# Reworking a nanobody against a DUF4878 protein

The target, a DUF4878 domain-containing protein from a Poribacteria bacterium: MNMKSRYLLLLTLLVFACSNRNSPRAVSEDFIYNYYQRADQAAALLLSHGLAAQKLEDEIVRVSEVREPGQQFDEVPNMTYQPLGTEEDEAHVLFNYQLTIKISDTTTHTRKVVIQTEQINGRWKVVNFDEY

The starting nanobody: QVKLEESGGGSVQAGGSLRLSCAASGHTFRWYDMGWFRQVPGKEREGVARIERASGGTWYADSVRDRFTISQDNAKNTVYLQMNSLKLEDTAIYYCTLFYRVGSILLDDDNVWGQGTQVTVSS

Structure prediction before any mutation:
């Protein structure tokens, strides 16, 4: 086994060590974390492709037109999620979640989201999301 | 707690103009919409205008479109309602309101209200 083959084996092992987050469910949960729980559109965009990526790119542009100098993240509401079910076909896995949004000690909202995932070049990505 | 302070109400003759202001203070999240509702005594409160802080996008009730303009000064957390060509039917208590937004979700079923400011239009 030559030195290039050992390097390739090490690279493939590193990819496999990271694959815990390369699943439809993991990607959908990471999307909820970054987009809804952290209000981080750029981090959510890295998880996204297709229509989801277009929605996030458009949102980033709109938000940047109203930005403040020296921006830091403002406080975001406490949000938790619960799975409601999964639908899948040959190309897609759809996840339904209930979001619970706590504005104050006495004020709570619930919303439902659907997150559609698809495998793109060996990586699971969010290709669409909607709230209902 | 978020508090909303309205100002600029008063009396004006029909065809005149008024400018309402609403300043938000206290704890606010990064994303919210602000707007105006109005209420004639004995009637239900109705939406007048709304502005999304993040985009500057606006909405107007049909009865005020082209006569009222909502705008914002985000450095002051303040919105303005410029009311032109006022009519007798514009007489109402005008309430400022704030709706929290989380991502693309608007929490329009639980909003913060100001105490209201009277607008009276006379002939």
């Amino acid at each position: 086994m030559n030195m290039k083959s050992r390097y390739l084996l090490l690279l493939t092992l590193l990819v496999f060590a990271c694959s815990n987050r390369n699943s439809p469910r993991a990607v959908s949960e990471d999307f909820i974390y970054n987009y809804y729980q952290r209000a981080d559109q750029a981090a959510a965009l890295l998880l996204s492709h297709g229509l989801a990526a277009q929605k996030l790119e458009d949102e980033i542009v709109r938000v940047s037109e109203v930005r403040e100098p020296g921006q830091q993240f403002d406080e975001v509401p406490n949000m938790t999620y619960q799975p409601l079910g999964t639908e899948e076909d040959e190309a897609h896995v759809l996840f339904n979640y209930q979001l619970t949004i706590k504005i104050s000690d006495t004020t709570t909202h619930t919303r439902k989201v659907v997150i559609q995932t698809e495998q793109i070049n060996g990586r699971w990505k969010v290709v669409n999301f909607d709230e209902y | 707690q978020v508090k909303l302070e309205e100002s600029g109400g008063g009396s004006v003759q029909a065809g005149g103009s008024l400018r309402l202001s609403c300043a938000a203070s206290g704890h606010t999240f990064r994303w919210y919409d602000m707007g105006w509702f109005r209420q004639v005594p004995g009637k239900e409160r109705e939406g007048v205008a709304r502005i999304e802080r993040a985009s500057g996008g606006t909405w107007y009730a049909d009865s005020v479109r082209d006569r009222f303009t909502i705008s914002q000064d985000n450095a002051k957390n303040t919105v303005y309602l410029q009311m032109n060509s006022l009519k007798l039917e514009d007489t109402a208590i005008y309430y400022c309101t704030l709706f929290y937004r989380v991502g693309s979700i608007l929490l329009d079923d639980d909003n913060v209200w100001g105490q209201g400011t009277q607008v009276t239009v006379s002939s």

Numbering runs sequentially along each chain. The nanobody's CDR1 loop lies against the target's F73–P77 loop, while CDR2 reaches R62 on a helix. CDR3 spans the target's helical Y35 and Y36 and a strand surface formed by I101, I103, H109, R111 and E131.

All structures and outcomes here come from computational prediction rather than measurement. Each variant is compared with the working design, the best sequence up to that point.

## L107V and D110N

In CDR3, L107 packs against the target's I101, I103 and H109, and D110 hydrogen-bonds to H109. With valine and asparagine in their places, predicted binding is reduced, and the nanobody has no reliable placement. Shorter hydrophobic reach or the missing charge could be responsible.

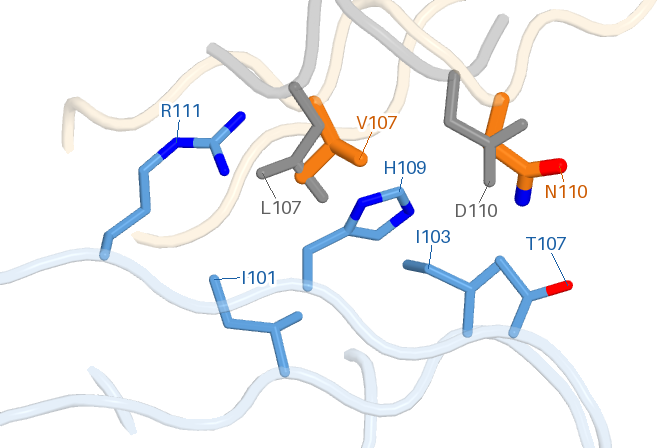
L107V and D110N near target I101, I103 and H109, with old side chains gray, new ones orange and target residues blue. These views use one predicted model apiece and draw its polar contacts as dashes; the text counts only contacts that most of the models share.

## R30L and S104V

The binder's R30 rests on target F73, while S104 hydrogen-bonds to E131 and, through its backbone, to Y35. Making both hydrophobic is predicted to diminish binding. The docking becomes uncertain, perhaps because these spots favor polar groups.

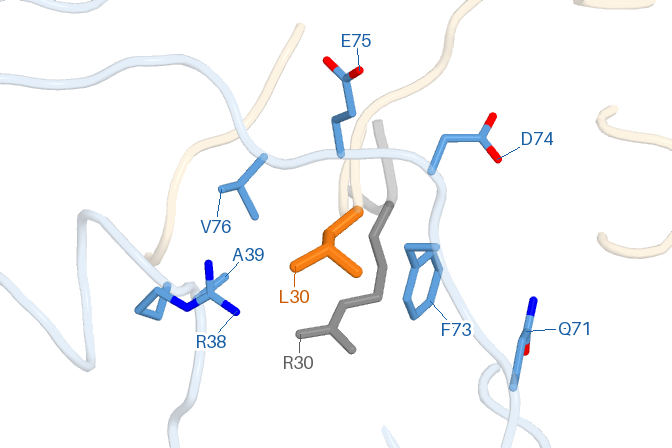
R30L beside target F73, D74 and E75.

## R30S and Y100R

Serine replaces R30 at target F73, and arginine replaces Y100, which touches target I103. Predicted binding is essentially unchanged, so the working design stays. S30 hydrogen-bonds to target D74, while R100 bonds to the E75 backbone and leans on P77. These polar contacts may offset the lost packing.

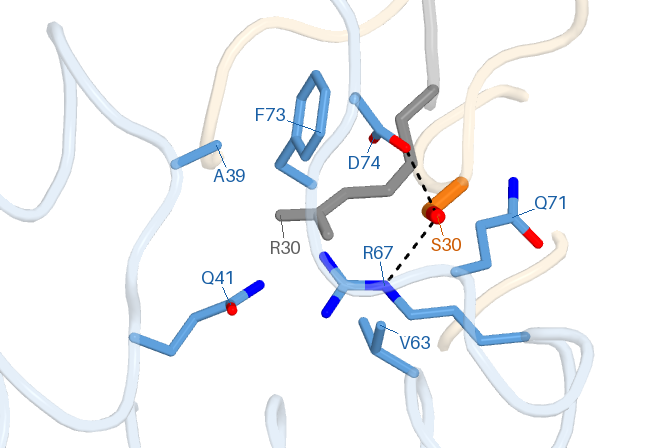
R30S near target F73 and D74.

## F29Y and Y100W

The binder's F29 sits against target E75, V76, P77 and I103, sharing the last with Y100. Enlarging both aromatics leaves predicted affinity about level, and neither is kept. Y29 loses I103, W100 retains it, and the binder's V102 picks up target Y36 and I101, apparently an even trade.

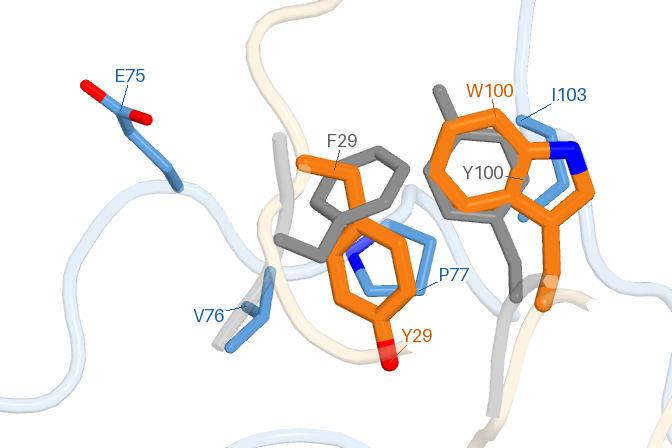
F29Y and Y100W with target E75, V76, P77 and I103.

## F29Y and D110Y

The same replacement of F29, on the target loop, now accompanies tyrosine at D110, the partner of target H109. Predicted affinity decreases, with no dependable pose. Since the previous variant tolerates F29Y, suspicion falls on swapping the small acid for a bulky ring.

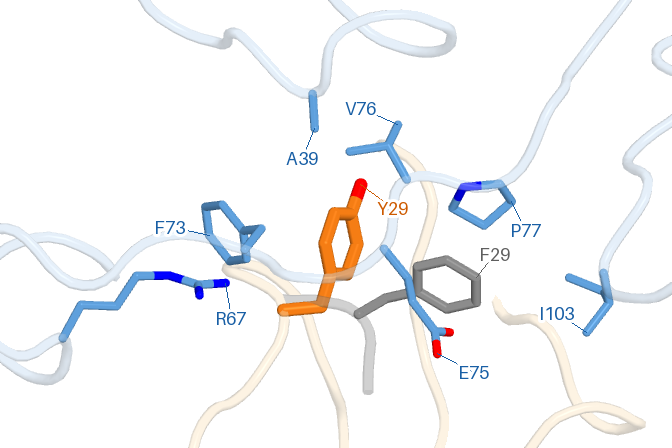
F29Y against target E75, V76, P77 and I103.

## Y100E and I105Y

Y100 contacts target I103, and the binder's I105 nestles among target Y36, I101, R111 and E131. Glutamate and tyrosine here are predicted to diminish binding sharply. No clear arrangement emerges. A ring may crowd the isoleucine's niche, and an acid may sit poorly near target I103 and E75.

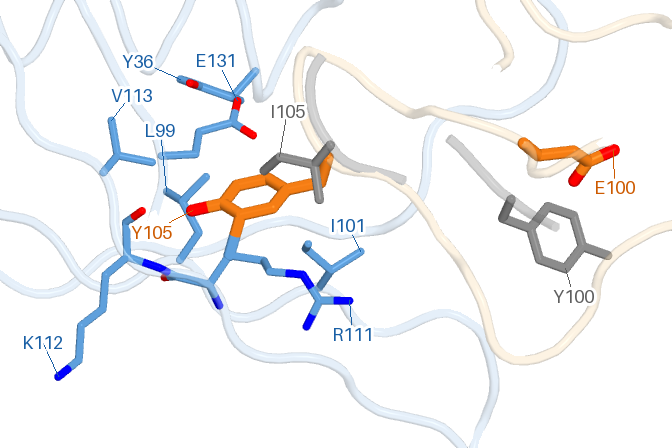
I105Y and Y100E, with target Y36, I101, R111 and E131.

## L107G and D109E

This variant removes the L107 side chain from target I101, I103 and H109. It also lengthens D109, which hydrogen-bonds to H109 and forms a salt bridge with target R111. Predicted binding is greatly reduced, and the pose is unresolved. Glycine probably leaves the hydrophobic patch uncovered, while glutamate may overshoot its partners.

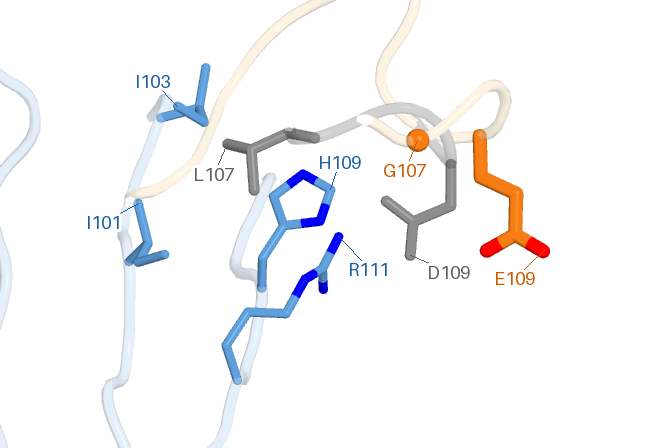
L107G and D109E overlaid on the earlier pose, near target I101, I103, H109 and R111.

## R30K and D110E

Both replacements preserve charge, at R30 beside target F73 and at D110 beside target H109. Predicted affinity holds roughly steady, and the working design stands. K30 only brushes target Q71, D74 and E75, and E110 grazes T107 and H109. The original contacts thus seem dispensable, at least while the charges remain.

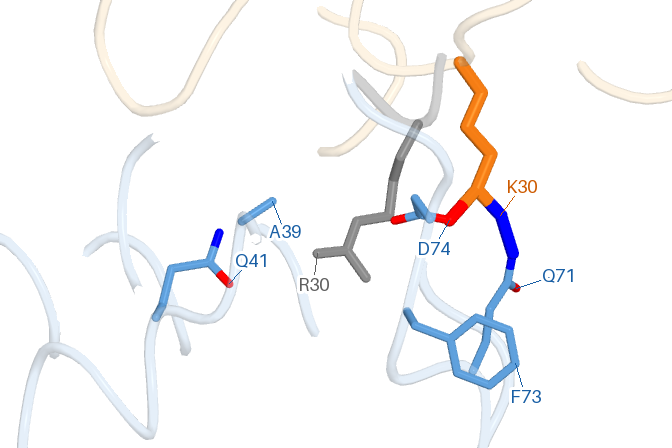
R30K near target Q71, F73 and D74.

## L107H and D110R

L107, on the target's I101 and I103, becomes histidine, and D110, bonded to target H109, becomes arginine. Predicted affinity decreases steeply, leaving no credible pose. Histidine is likely too polar for the isoleucines, and arginine brings positive charge toward target R111.

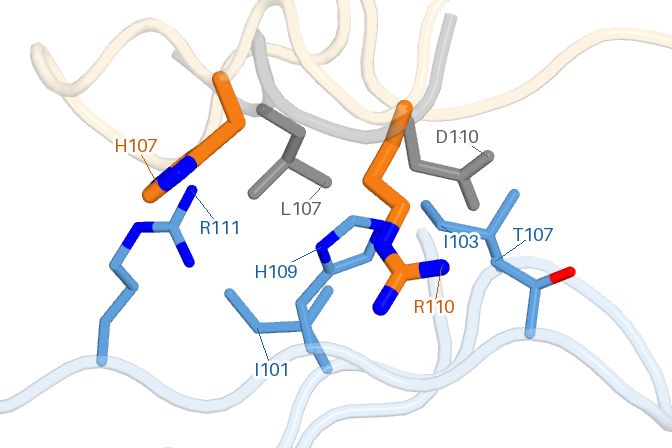
L107H and D110R superimposed on the earlier pose, with target I101, I103, H109 and R111.

## R30N and S55T

Asparagine replaces R30 on target F73, and threonine replaces CDR2's S55, which touches target R62. Predicted binding is improved, and this becomes the working design.

N30 keeps F73 and hydrogen-bonds to the target backbone at Q72 and E75. Its neighbor W31 leaves target V63, gains A39 and V76, and bonds to the F73 backbone. T55 still touches R62. A short amide suits exposed loop backbone, which may explain the gain, though neither replacement is tested alone.

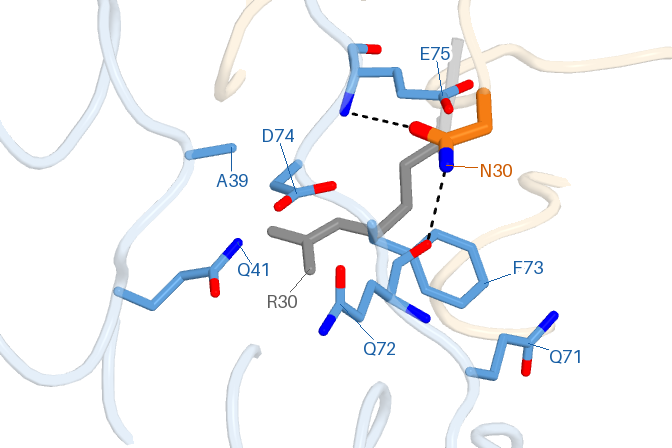
R30N alongside target Q72, F73 and E75.

## D108Q and D109Y

The binder's D108 only skims target R111, whereas D109 engages both R111 and H109. Neutralizing the pair is predicted to diminish binding severely. The complex has no settled geometry, plausibly because tyrosine cannot form the salt bridge.

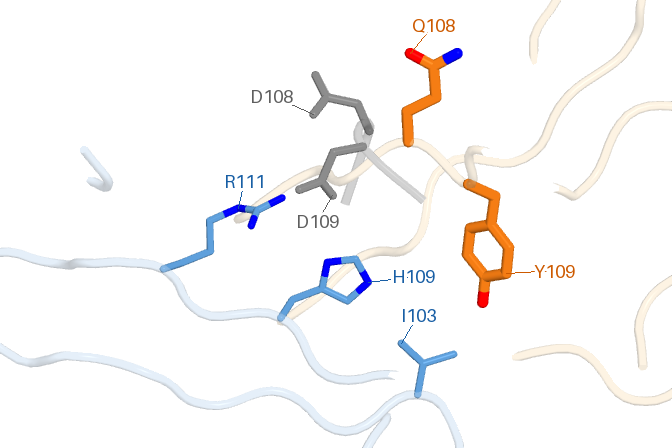
D109Y and D108Q laid over the earlier pose, near target H109 and R111.

## I105K and D110F

I105 now packs on target Y36, R111 and E131, and D110 still bonds to H109. With lysine and phenylalanine substituted, predicted binding is much reduced. No trustworthy pose results. Lysine may be repelled by R111, and position 110 again trades its acid for a ring.

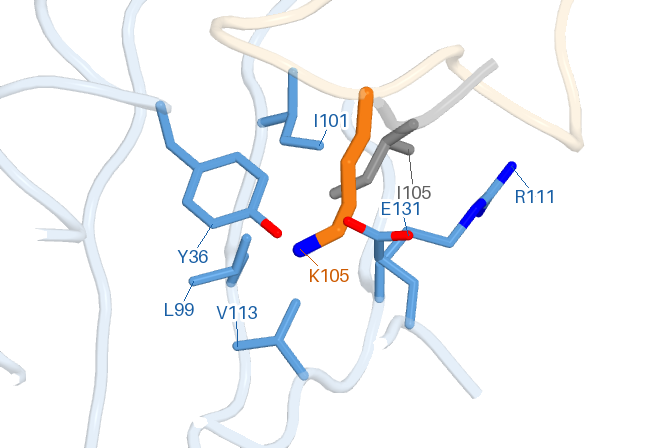
I105K placed on the earlier pose, among target Y36, R111 and E131.

## D108E and D110G

D108, at the fringe of target R111, grows to glutamate, while D110, bonded to target H109, shrinks to glycine. Predicted affinity decreases. E108 finds no lasting partner and G110 scarcely reaches H109, so losing the acid at 110 seems the likelier cause.

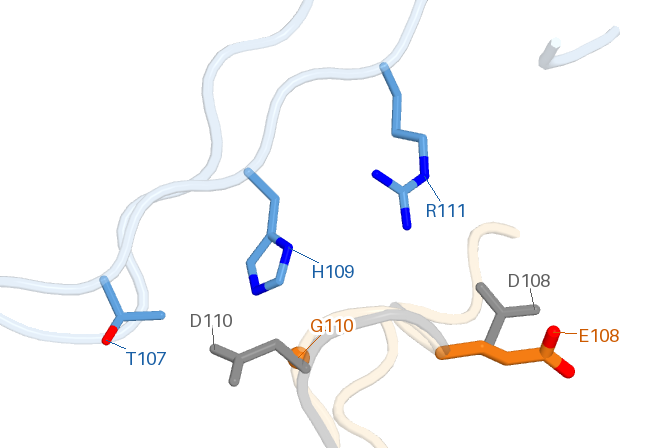
D110G and D108E near target T107, H109 and R111.

## S104M and L107H

Methionine replaces S104, which bonds to target Y35 and E131, and histidine replaces L107 on target I101 and I103. Predicted binding is heavily reduced, with no convincing placement. Both variants containing L107H fare badly, though methionine could also be too long for its spot.

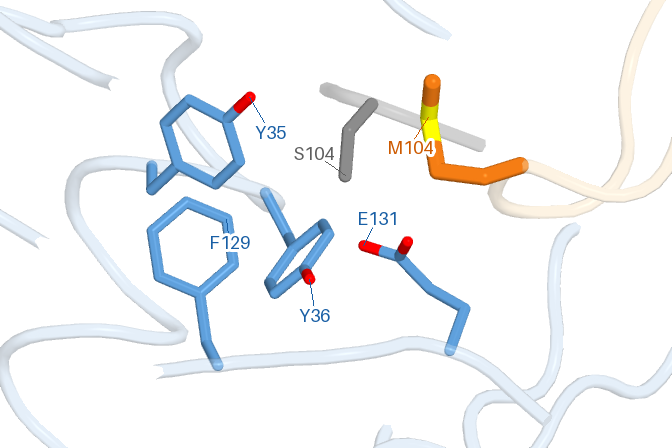
S104M overlaid on the earlier pose, beside target Y35, Y36 and E131.

## R53I and S104T

CDR2's R53, which packs on target F73, becomes isoleucine, and S104, the partner of target Y35 and E131, becomes threonine. Together they are predicted to boost binding, and both are kept.

T104 loses the E131 bond but retains its backbone bond to Y35 and now packs against that residue. I53 makes only glancing contact with target V66. Threonine may help by adding a methyl while staying polar, unlike valine, but the replacements cannot be credited separately.

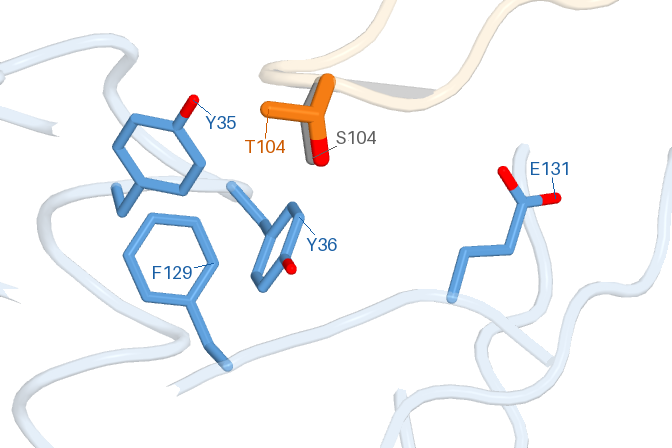
S104T with target Y35, Y36 and E131.

## The final design

The best design overall carries R30N, R53I, S55T and S104T: QVKLEESGGGSVQAGGSLRLSCAASGHTFNWYDMGWFRQVPGKEREGVARIEIATGGTWYADSVRDRFTISQDNAKNTVYLQMNSLKLEDTAIYYCTLFYRVGTILLDDDNVWGQGTQVTVSS

Its predicted binding is greatly improved over the start, although the modelled interface is only moderately certain.

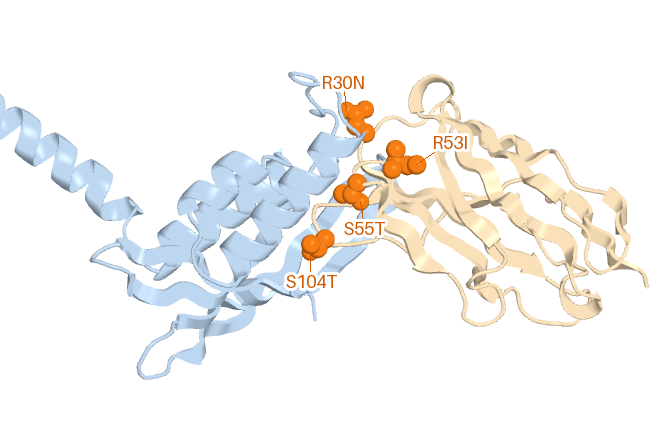
The final complex, with the target pale blue, the nanobody pale orange and changed side chains as orange spheres.

## What this target wants

In CDR3, the predictions favor aliphatic side chains at I105 and L107, covering the target's Y36, I101 and I103. They also favor aspartate at 109 for target H109 and R111, an acid at 110, and a small hydroxyl-bearing residue at 104 beside target Y35.

In CDR1, the preferred combination flanks N30 with aromatic F29 and W31, pairing backbone hydrogen bonds with packing on the target's F73–P77 loop. Binder position 100 appears more flexible, accommodating tryptophan or arginine.

Because replacements come in pairs, the cautions are inferences. The predictions argue against shrinking L107 or making it polar, putting a ring or charge at 105, using purely hydrophobic residues at 104, and removing the acids at 109 and 110.